# Side-chain swaps in a minibinder for methenyltetrahydrofolate cyclohydrolase

Target, methenyltetrahydrofolate cyclohydrolase from Sporomusaceae: MLSSLTIGEYAAKLASEEAPPGGGSTAALTGVLAVGLAEMAVNYSLQTAKLVKNREFLAAKQAALARLHRELSVLIDRDASALTALLAAVDLAADTPAARQSQDAAIQRFLRQAAEVPLNTAHACLEAIKISKAVMDQMDEMVISDLMAGVLMGHAGVMSALLSTAINLNELEDEALVGSLKTQIHDIRRAADELKNTMEKQVYSRQTFTVMGEE

Starting binder, 70 residues: RRERLRSQRPRLRASIRRMLEEGGVDVESGARATRAELEAIFRRYGQPPEALEPTVDLALRIFEEARAAS

Co-folded model of the target and the binder:
Amino acid sequence: MLSSLTIGEYAAKLASEEAPPGGGSTAALTGVLAVGLAEMAVNYSLQTAKLVKNREFLAAKQAALARLHRELSVLIDRDASALTALLAAVDLAADTPAARQSQDAAIQRFLRQAAEVPLNTAHACLEAIKISKAVMDQMDEMVISDLMAGVLMGHAGVMSALLSTAINLNELEDEALVGSLKTQIHDIRRAADELKNTMEKQVYSRQTFTVMGEE
Amino acid sequence: RRERLRSQRPRLRASIRRMLEEGGVDVESGARATRAELEAIFRRYGQPPEALEPTVDLALRIFEEARAAS
């Protein structure tokens, strides 16, 4: 399982002639790191929060981030498995018209999974960004840079996962599914871009980080 | 048709060879592995049930190709 590798082992496999891993499993890994940075910031803020309402709010967001952490960790391996199944189906020998028809049907089933798994990764990364936005006003200088780093990585996770979904669209025969996936790609990208840009403006307006903002 | 996917075949085959070697199957010696042995290896690597048959079928072809080349 990719999620059981050391960081060094994962990076070496990613750079190798092997597949998986690929862009989709790596988008999920990026999402795990994004959520981890948000969790670090929330855990620190829970130790320093003075109002009971703020601690209860942060504890609810901590629980939501923990669920995303587990979900994205599973998606690393699910993306790898979906890619393996798809490529193995493509590699089948199909010497008769019936065998080719069976192969084509299997390829369509696995193409759907190969498109939908990274779409779930993008959704989870976007949700992590939304949670980061919701807690941002309770972050001080000790953790705001880590929270924002998580937002930038979460945005990269969204965008790279959407590329993995998109690359399968031209090969899917189900036009209704393709239309739905295109709409979801556009909506997720737009939401992620807006949140990242809004949060960048807020963070880079702080005195410590004005050098980042220049705009 | 499906040129993008076919171009990935060597990369998947490299991954499968490594999984077999780590699982104790020596592809290069021409030793035979049963379907059940291959399934057990790929289950250990986290392959879901719906992916086992195509993955095992590919591994068997890799094994036969290695034997034919010797």

The site centers on a hydrophobic helical surface, target L86, L87, A88 and V90, bordered by the acidic target residues E17, E18, D91, D104 and E171. The binder meets it mainly with an arginine-rich first helix, supported by helix 3.

All structures and outcomes here are a model's predictions, with nothing measured in a laboratory. Each candidate is built on and compared with the reference, the best design so far.

## R11K

Can lysine stand in for arginine in helix 1?

Prediction: Computed binding is about level, and the swap is not kept. Binder R11 lies against target E17, E18 and A19 and hydrogen-bonds to that loop's backbone. The lysine version cannot be placed reliably, so contacts do not explain the tie.

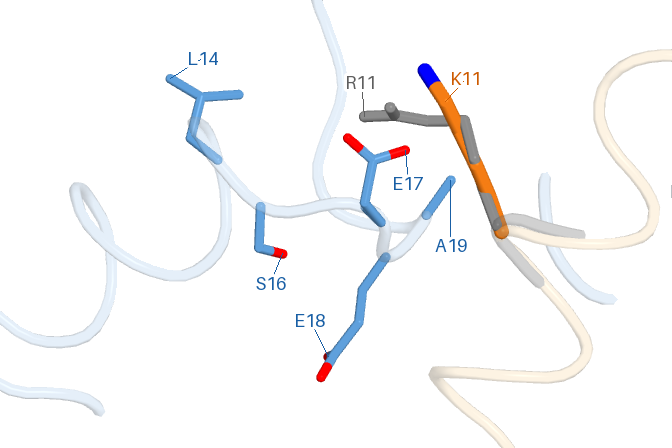
R11K beside target S16 to A19, with the old side chain gray, the new one orange and target residues blue. Here and below, any dashes link polar atoms that lie close in one sampled model; the text follows the consensus of the predictions, so the two can differ.

## R1Y and L5P

What do an N-terminal tyrosine and a proline in helix 1 do?

Prediction: The pair is expected to reduce affinity. Binder R1 only grazes target E173, while L5 nestles against target L86, L87, V90 and E171. The new pose is uncertain. Proline may disrupt both helix and packing, but neither swap is tested alone.

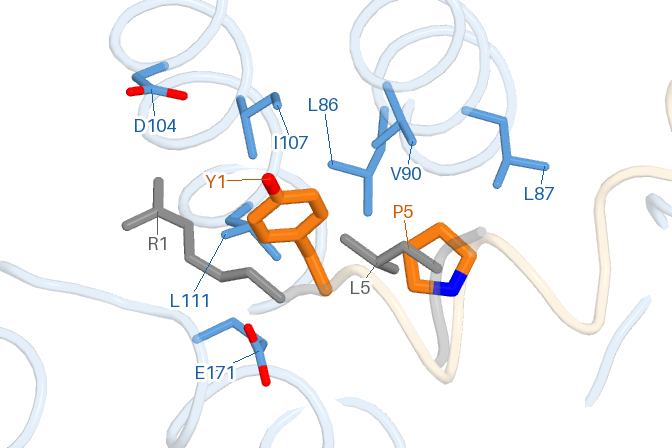
R1Y and L5P with target L86, L87, V90, D104 and I107.

## R4L

How does leucine fare at position 4 of helix 1?

Prediction: This candidate is predicted to bind more weakly. Binder R4 touches target I167, hydrogen-bonds to target N168 and forms a salt bridge with target E171. Leucine's side chain can make neither polar link, a plausible cause, although its placement is unresolved.

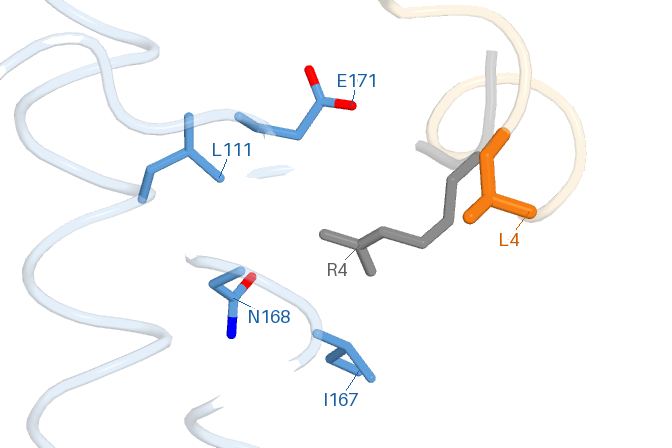
R4L near target I167, N168 and E171.

## L12V

What if this hydrophobic side chain in helix 1 is shortened?

Prediction: Little change in affinity is expected, so leucine stays. Valine keeps L12's contacts with target T84 and L87 but no longer reaches target A88, a loss that seems tolerable.

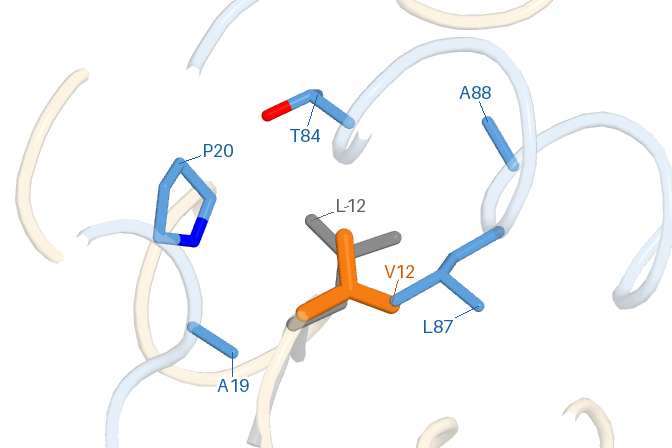
L12V facing target T84, L87 and A88.

## T55W

What follows from putting tryptophan in helix 3?

Prediction: The swap is expected to hurt. Binder T55 just brushes target T84. The large indole ring may not fit there, though no dependable pose is available to show it.

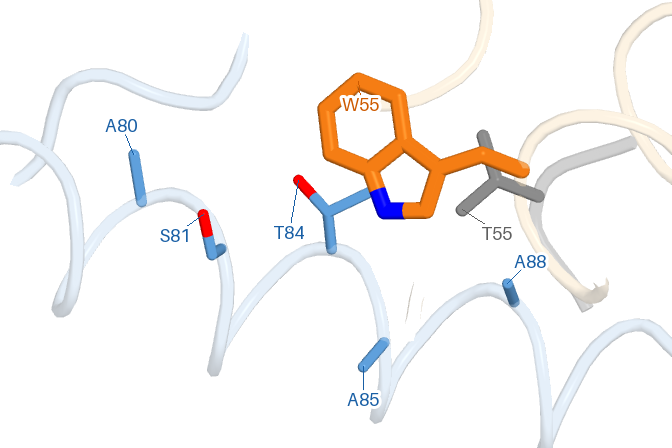
T55W near target S81, T84, A85 and A88.

## P48E

How does glutamate compare with proline in the loop before helix 3?

Prediction: Computed binding goes up, and this candidate becomes the reference. Binder P48 simply rests on target S81. E48 forms a salt bridge with target R78 and a backbone hydrogen bond to target S81, so both its charge and its freer backbone may contribute. Binder Q47 also gains contact with target S81, and binder P54 with target F110.

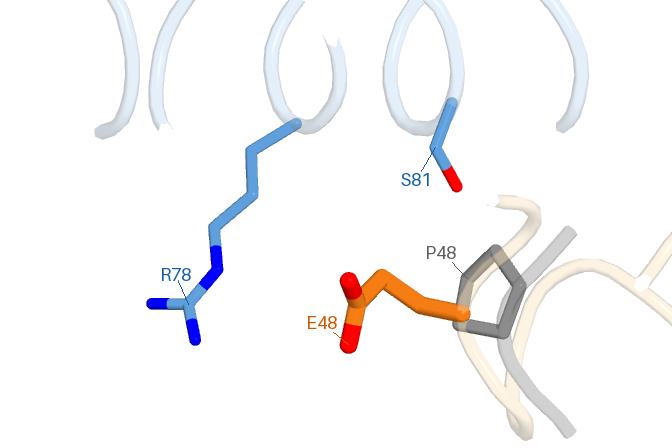
P48E with target R78 and S81.

## P54M

What does methionine do at position 54 of helix 3?

Prediction: Expected affinity is much the same, and proline is retained. Binder P54 touches target A88 and F110; methionine adds target A89 and L92, and binder E50 pairs with target R109. Binder Q47 and T55 lose their packing around target T84, however, perhaps cancelling the gains.

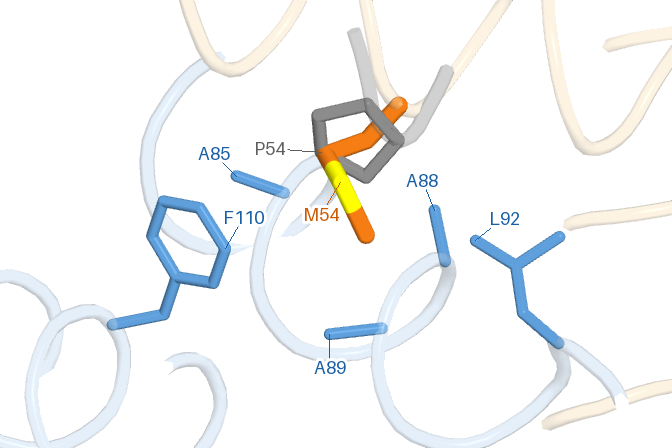
P54M among target A88, A89, L92 and F110.

## G46V

What happens when a loop glycine becomes valine?

Prediction: The result is expected to be a weaker binder. Neither residue makes much target contact. Despite new contacts elsewhere, binder Q47 loses its packing against target S81 and T84, and binder E48 its hydrogen bond to target S81. The loop may need glycine's backbone freedom.

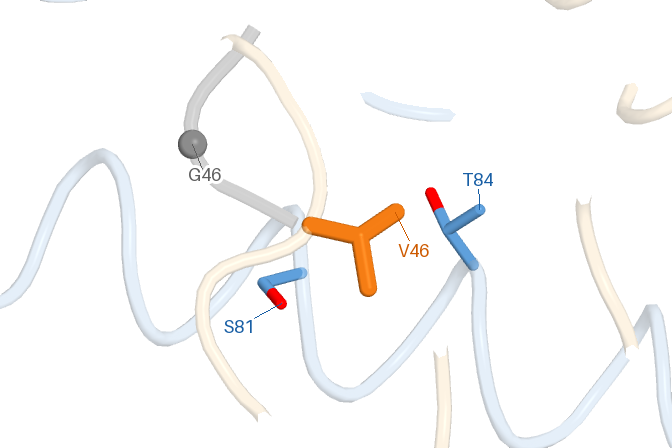
G46V near target S81 and T84, with the old binder overlaid on the new pose.

## R2Y

How does tyrosine compare with arginine in the N-terminal loop?

Prediction: The candidate is predicted to bind far more tightly and takes over as the reference. Binder R2 forms a salt bridge with target D104 and lies against target I107. Tyrosine keeps the latter contact, adds one with target E171 and hydrogen-bonds to target D104 and Q108. Meanwhile, binder R1 forms salt bridges with target D104 and E173. A ring tipped with a hydroxyl seems to suit this partly hydrophobic, partly polar patch, while its neighbor supplies the charge pairing.

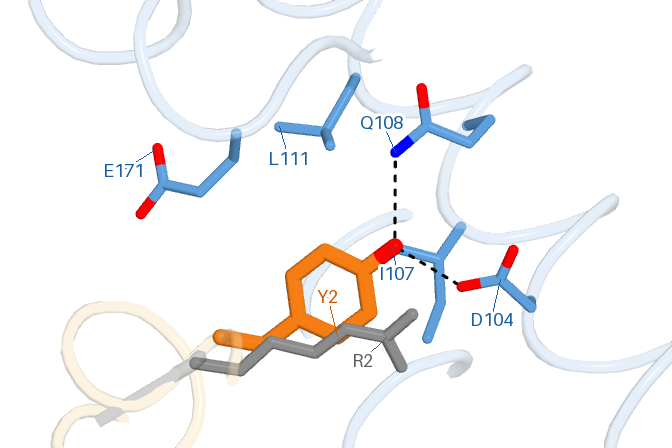
R2Y with target D104, I107, Q108 and E171.

## L5R and R11M

What if helix 1 gains an arginine at one position and gives one up at another?

Prediction: Computed binding goes down. Binder M11 keeps the packing on target E17 to A19 but drops the hydrogen bond to target E18. Binder R5 keeps leucine's contacts and bonds to target N168, while binder R4 loses its polar links to target I167, N168 and E171. R5 may displace R4, but either swap could be responsible.

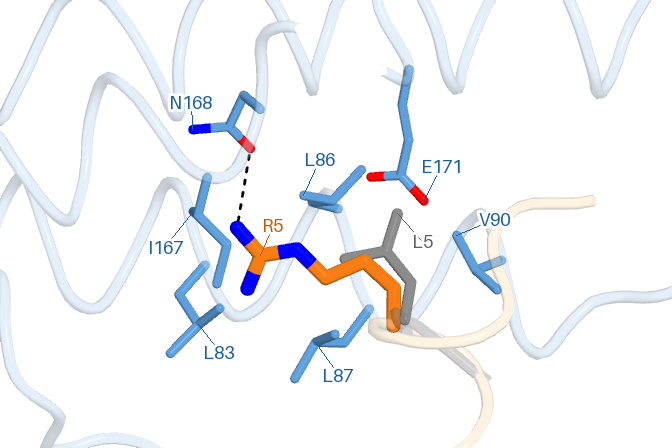
L5R among target L86, L87, V90 and N168.

## Y45A and T55I

How do alanine in helix 2 and isoleucine in helix 3 act together?

Prediction: Modelled binding holds steady, and neither is carried forward. Binder Y45 scarcely meets target M1, whereas A45 makes a backbone hydrogen bond with it. Binder I55 keeps threonine's contact with target T84 and adds target A85.

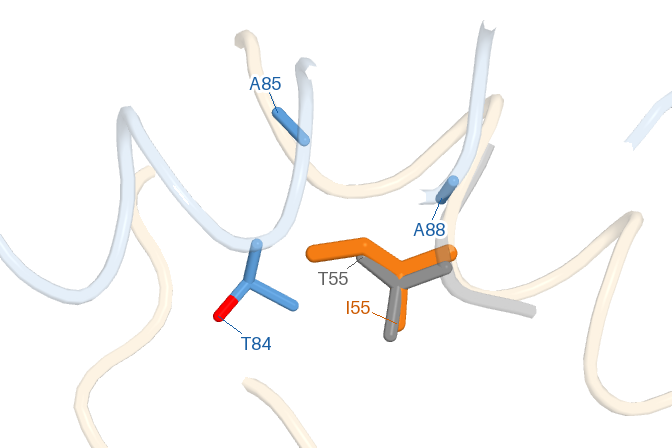
T55I, in the paired swap, beside target T84, A85 and A88.

## T55I

What does the isoleucine do alone?

Prediction: It is expected to reduce affinity. Binder I55 still touches target T84, but binder E48 loses packing with target S81, and binder P54 with target A85. As with tryptophan, extra bulk may be unwelcome. The comparison suggests that Y45A offsets this cost in the previous candidate.

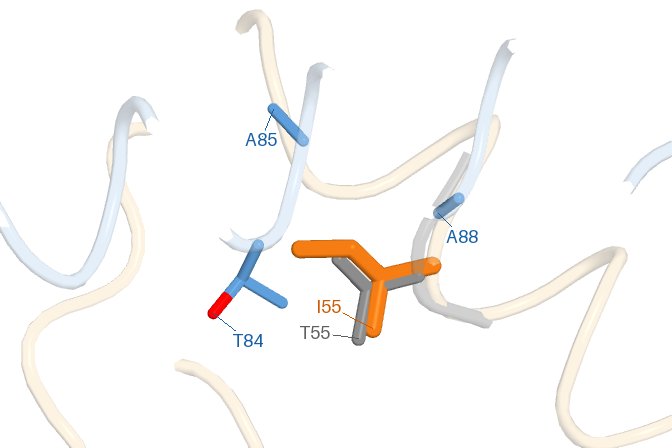
T55I alone beside target T84, A85 and A88.

## R1V and R61M

What if arginines at the N-terminus and in helix 3 turn hydrophobic?

Prediction: No clear shift in affinity is expected, and the reference stands. Binder V1 gives up the salt bridges to target D104 and E173, while M61 touches target L92 as arginine does. Those bridges may therefore matter less than they appear to.

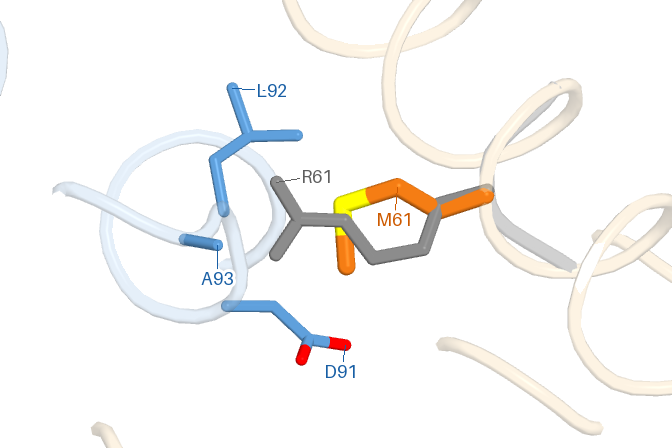
R61M near target D91, L92 and A93.

## R9A

What comes of trimming this helix 1 arginine to alanine?

Prediction: Computed binding hardly moves, and arginine remains. The swap removes a salt bridge with target D91. Binder R13 also pairs with that aspartate, which may make R9 dispensable.

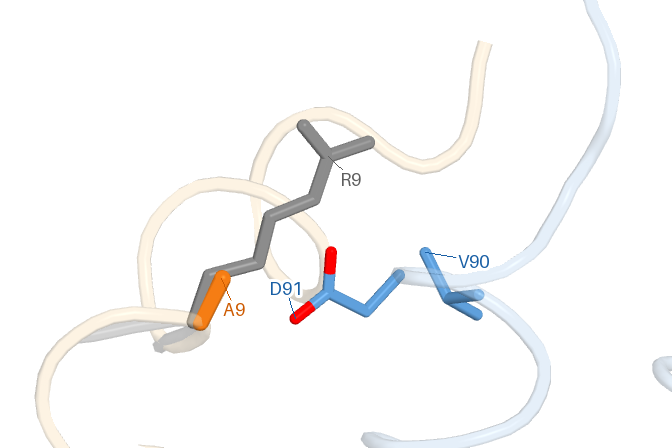
R9A beside target V90 and D91.

## A14V

How does a branched side chain fare at position 14 of helix 1?

Prediction: Weaker binding is predicted. Alanine and valine both only skim target E17 and E18, but binder R11 loses packing with target E18, and binder D57 with target L92. Valine's bulk or lower helix propensity may shift the fit.

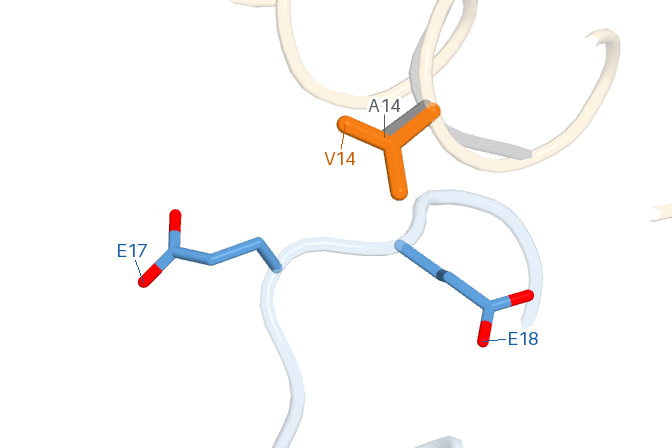
A14V next to target E17 and E18.

## P54F

What does an aromatic ring do at position 54?

Prediction: It is expected to hurt. Phenylalanine retains target F110 and trades target A85 for target A89, L92 and A106, while binder Q47, E48 and D57 each lose packing. Since methionine is tolerated, the rigid ring may be harder to accommodate than a flexible chain.

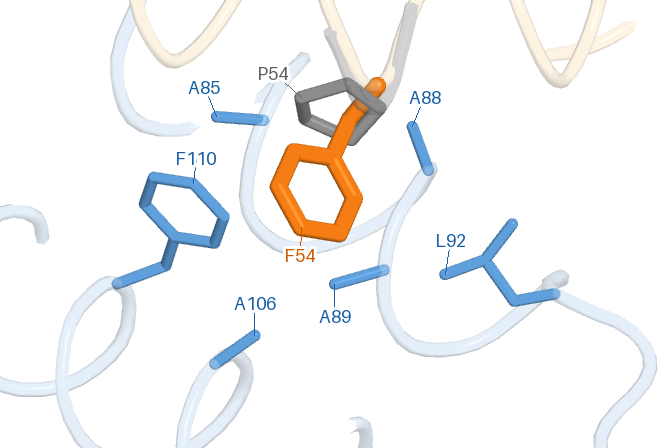
P54F among target A89, L92, A106 and F110.

## Y45M and F63L

What if aromatic residues in helices 2 and 3 become methionine and leucine?

Prediction: The pair is expected to enhance affinity, and both swaps enter the reference. Binder M45 makes a backbone hydrogen bond with target M1, which tyrosine hardly reaches, and binder E48 settles against target R78. Neither residue at binder position 63 has a lasting target contact, so any effect there is probably indirect. The two contributions cannot be separated.

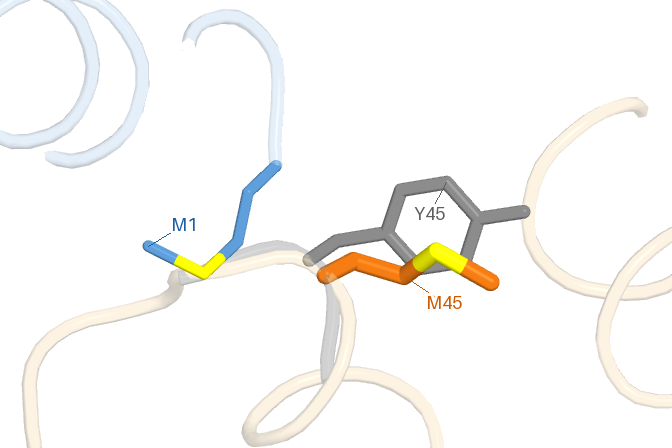
Y45M beside target M1.

## L58F

How does phenylalanine compare with leucine in helix 3?

Prediction: Expected affinity is about equal, so leucine is kept. The ring holds on to target A88 and D91 but loses target L92. Other changes seem to balance, with binder R61 gaining a salt bridge to target D91 as binder R13 loses one.

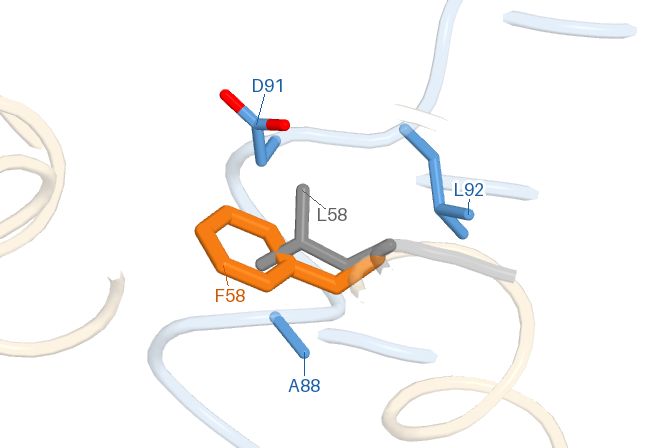
L58F with target A88, D91 and L92.

## What does this target want from a binder?

The best design carries R2Y, Y45M, P48E and F63L. It is predicted to bind far more tightly than the start, with a confidently modelled interface.

Its sequence: RYERLRSQRPRLRASIRRMLEEGGVDVESGARATRAELEAIFRRMGQEPEALEPTVDLALRILEEARAAS

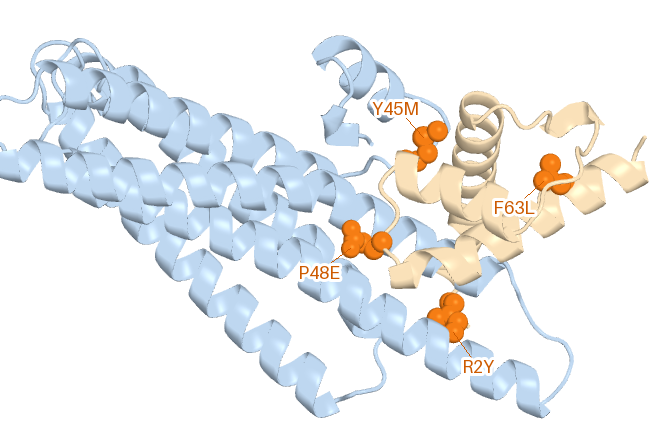
The whole final complex, with the target pale blue, the binder pale orange and side chains that differ from the start as orange spheres.

The predictions favor a hydrophobic center, with binder L5, L12 and L58 covering the target surface from T84 to L92. Around it, they favor specific polar partners: tyrosine at binder position 2 for target I107 and Q108, arginine at 4 for target N168 and E171, and glutamate at 48 near target R78 and S81. The last ends with packing and a backbone hydrogen bond, so its initial salt bridge may not be essential. Binder M45 and L63 are favored as a pair.

Binder positions 9, 12 and 58 tolerate the swaps tried, as do 1 and 61 together. The predictions disfavor leucine at 4, valine in place of the small residues at 14 and 46, phenylalanine at 54, and a bulkier residue on its own at 55. Replacing binder L5 also looks risky, though it is tested only in paired swaps.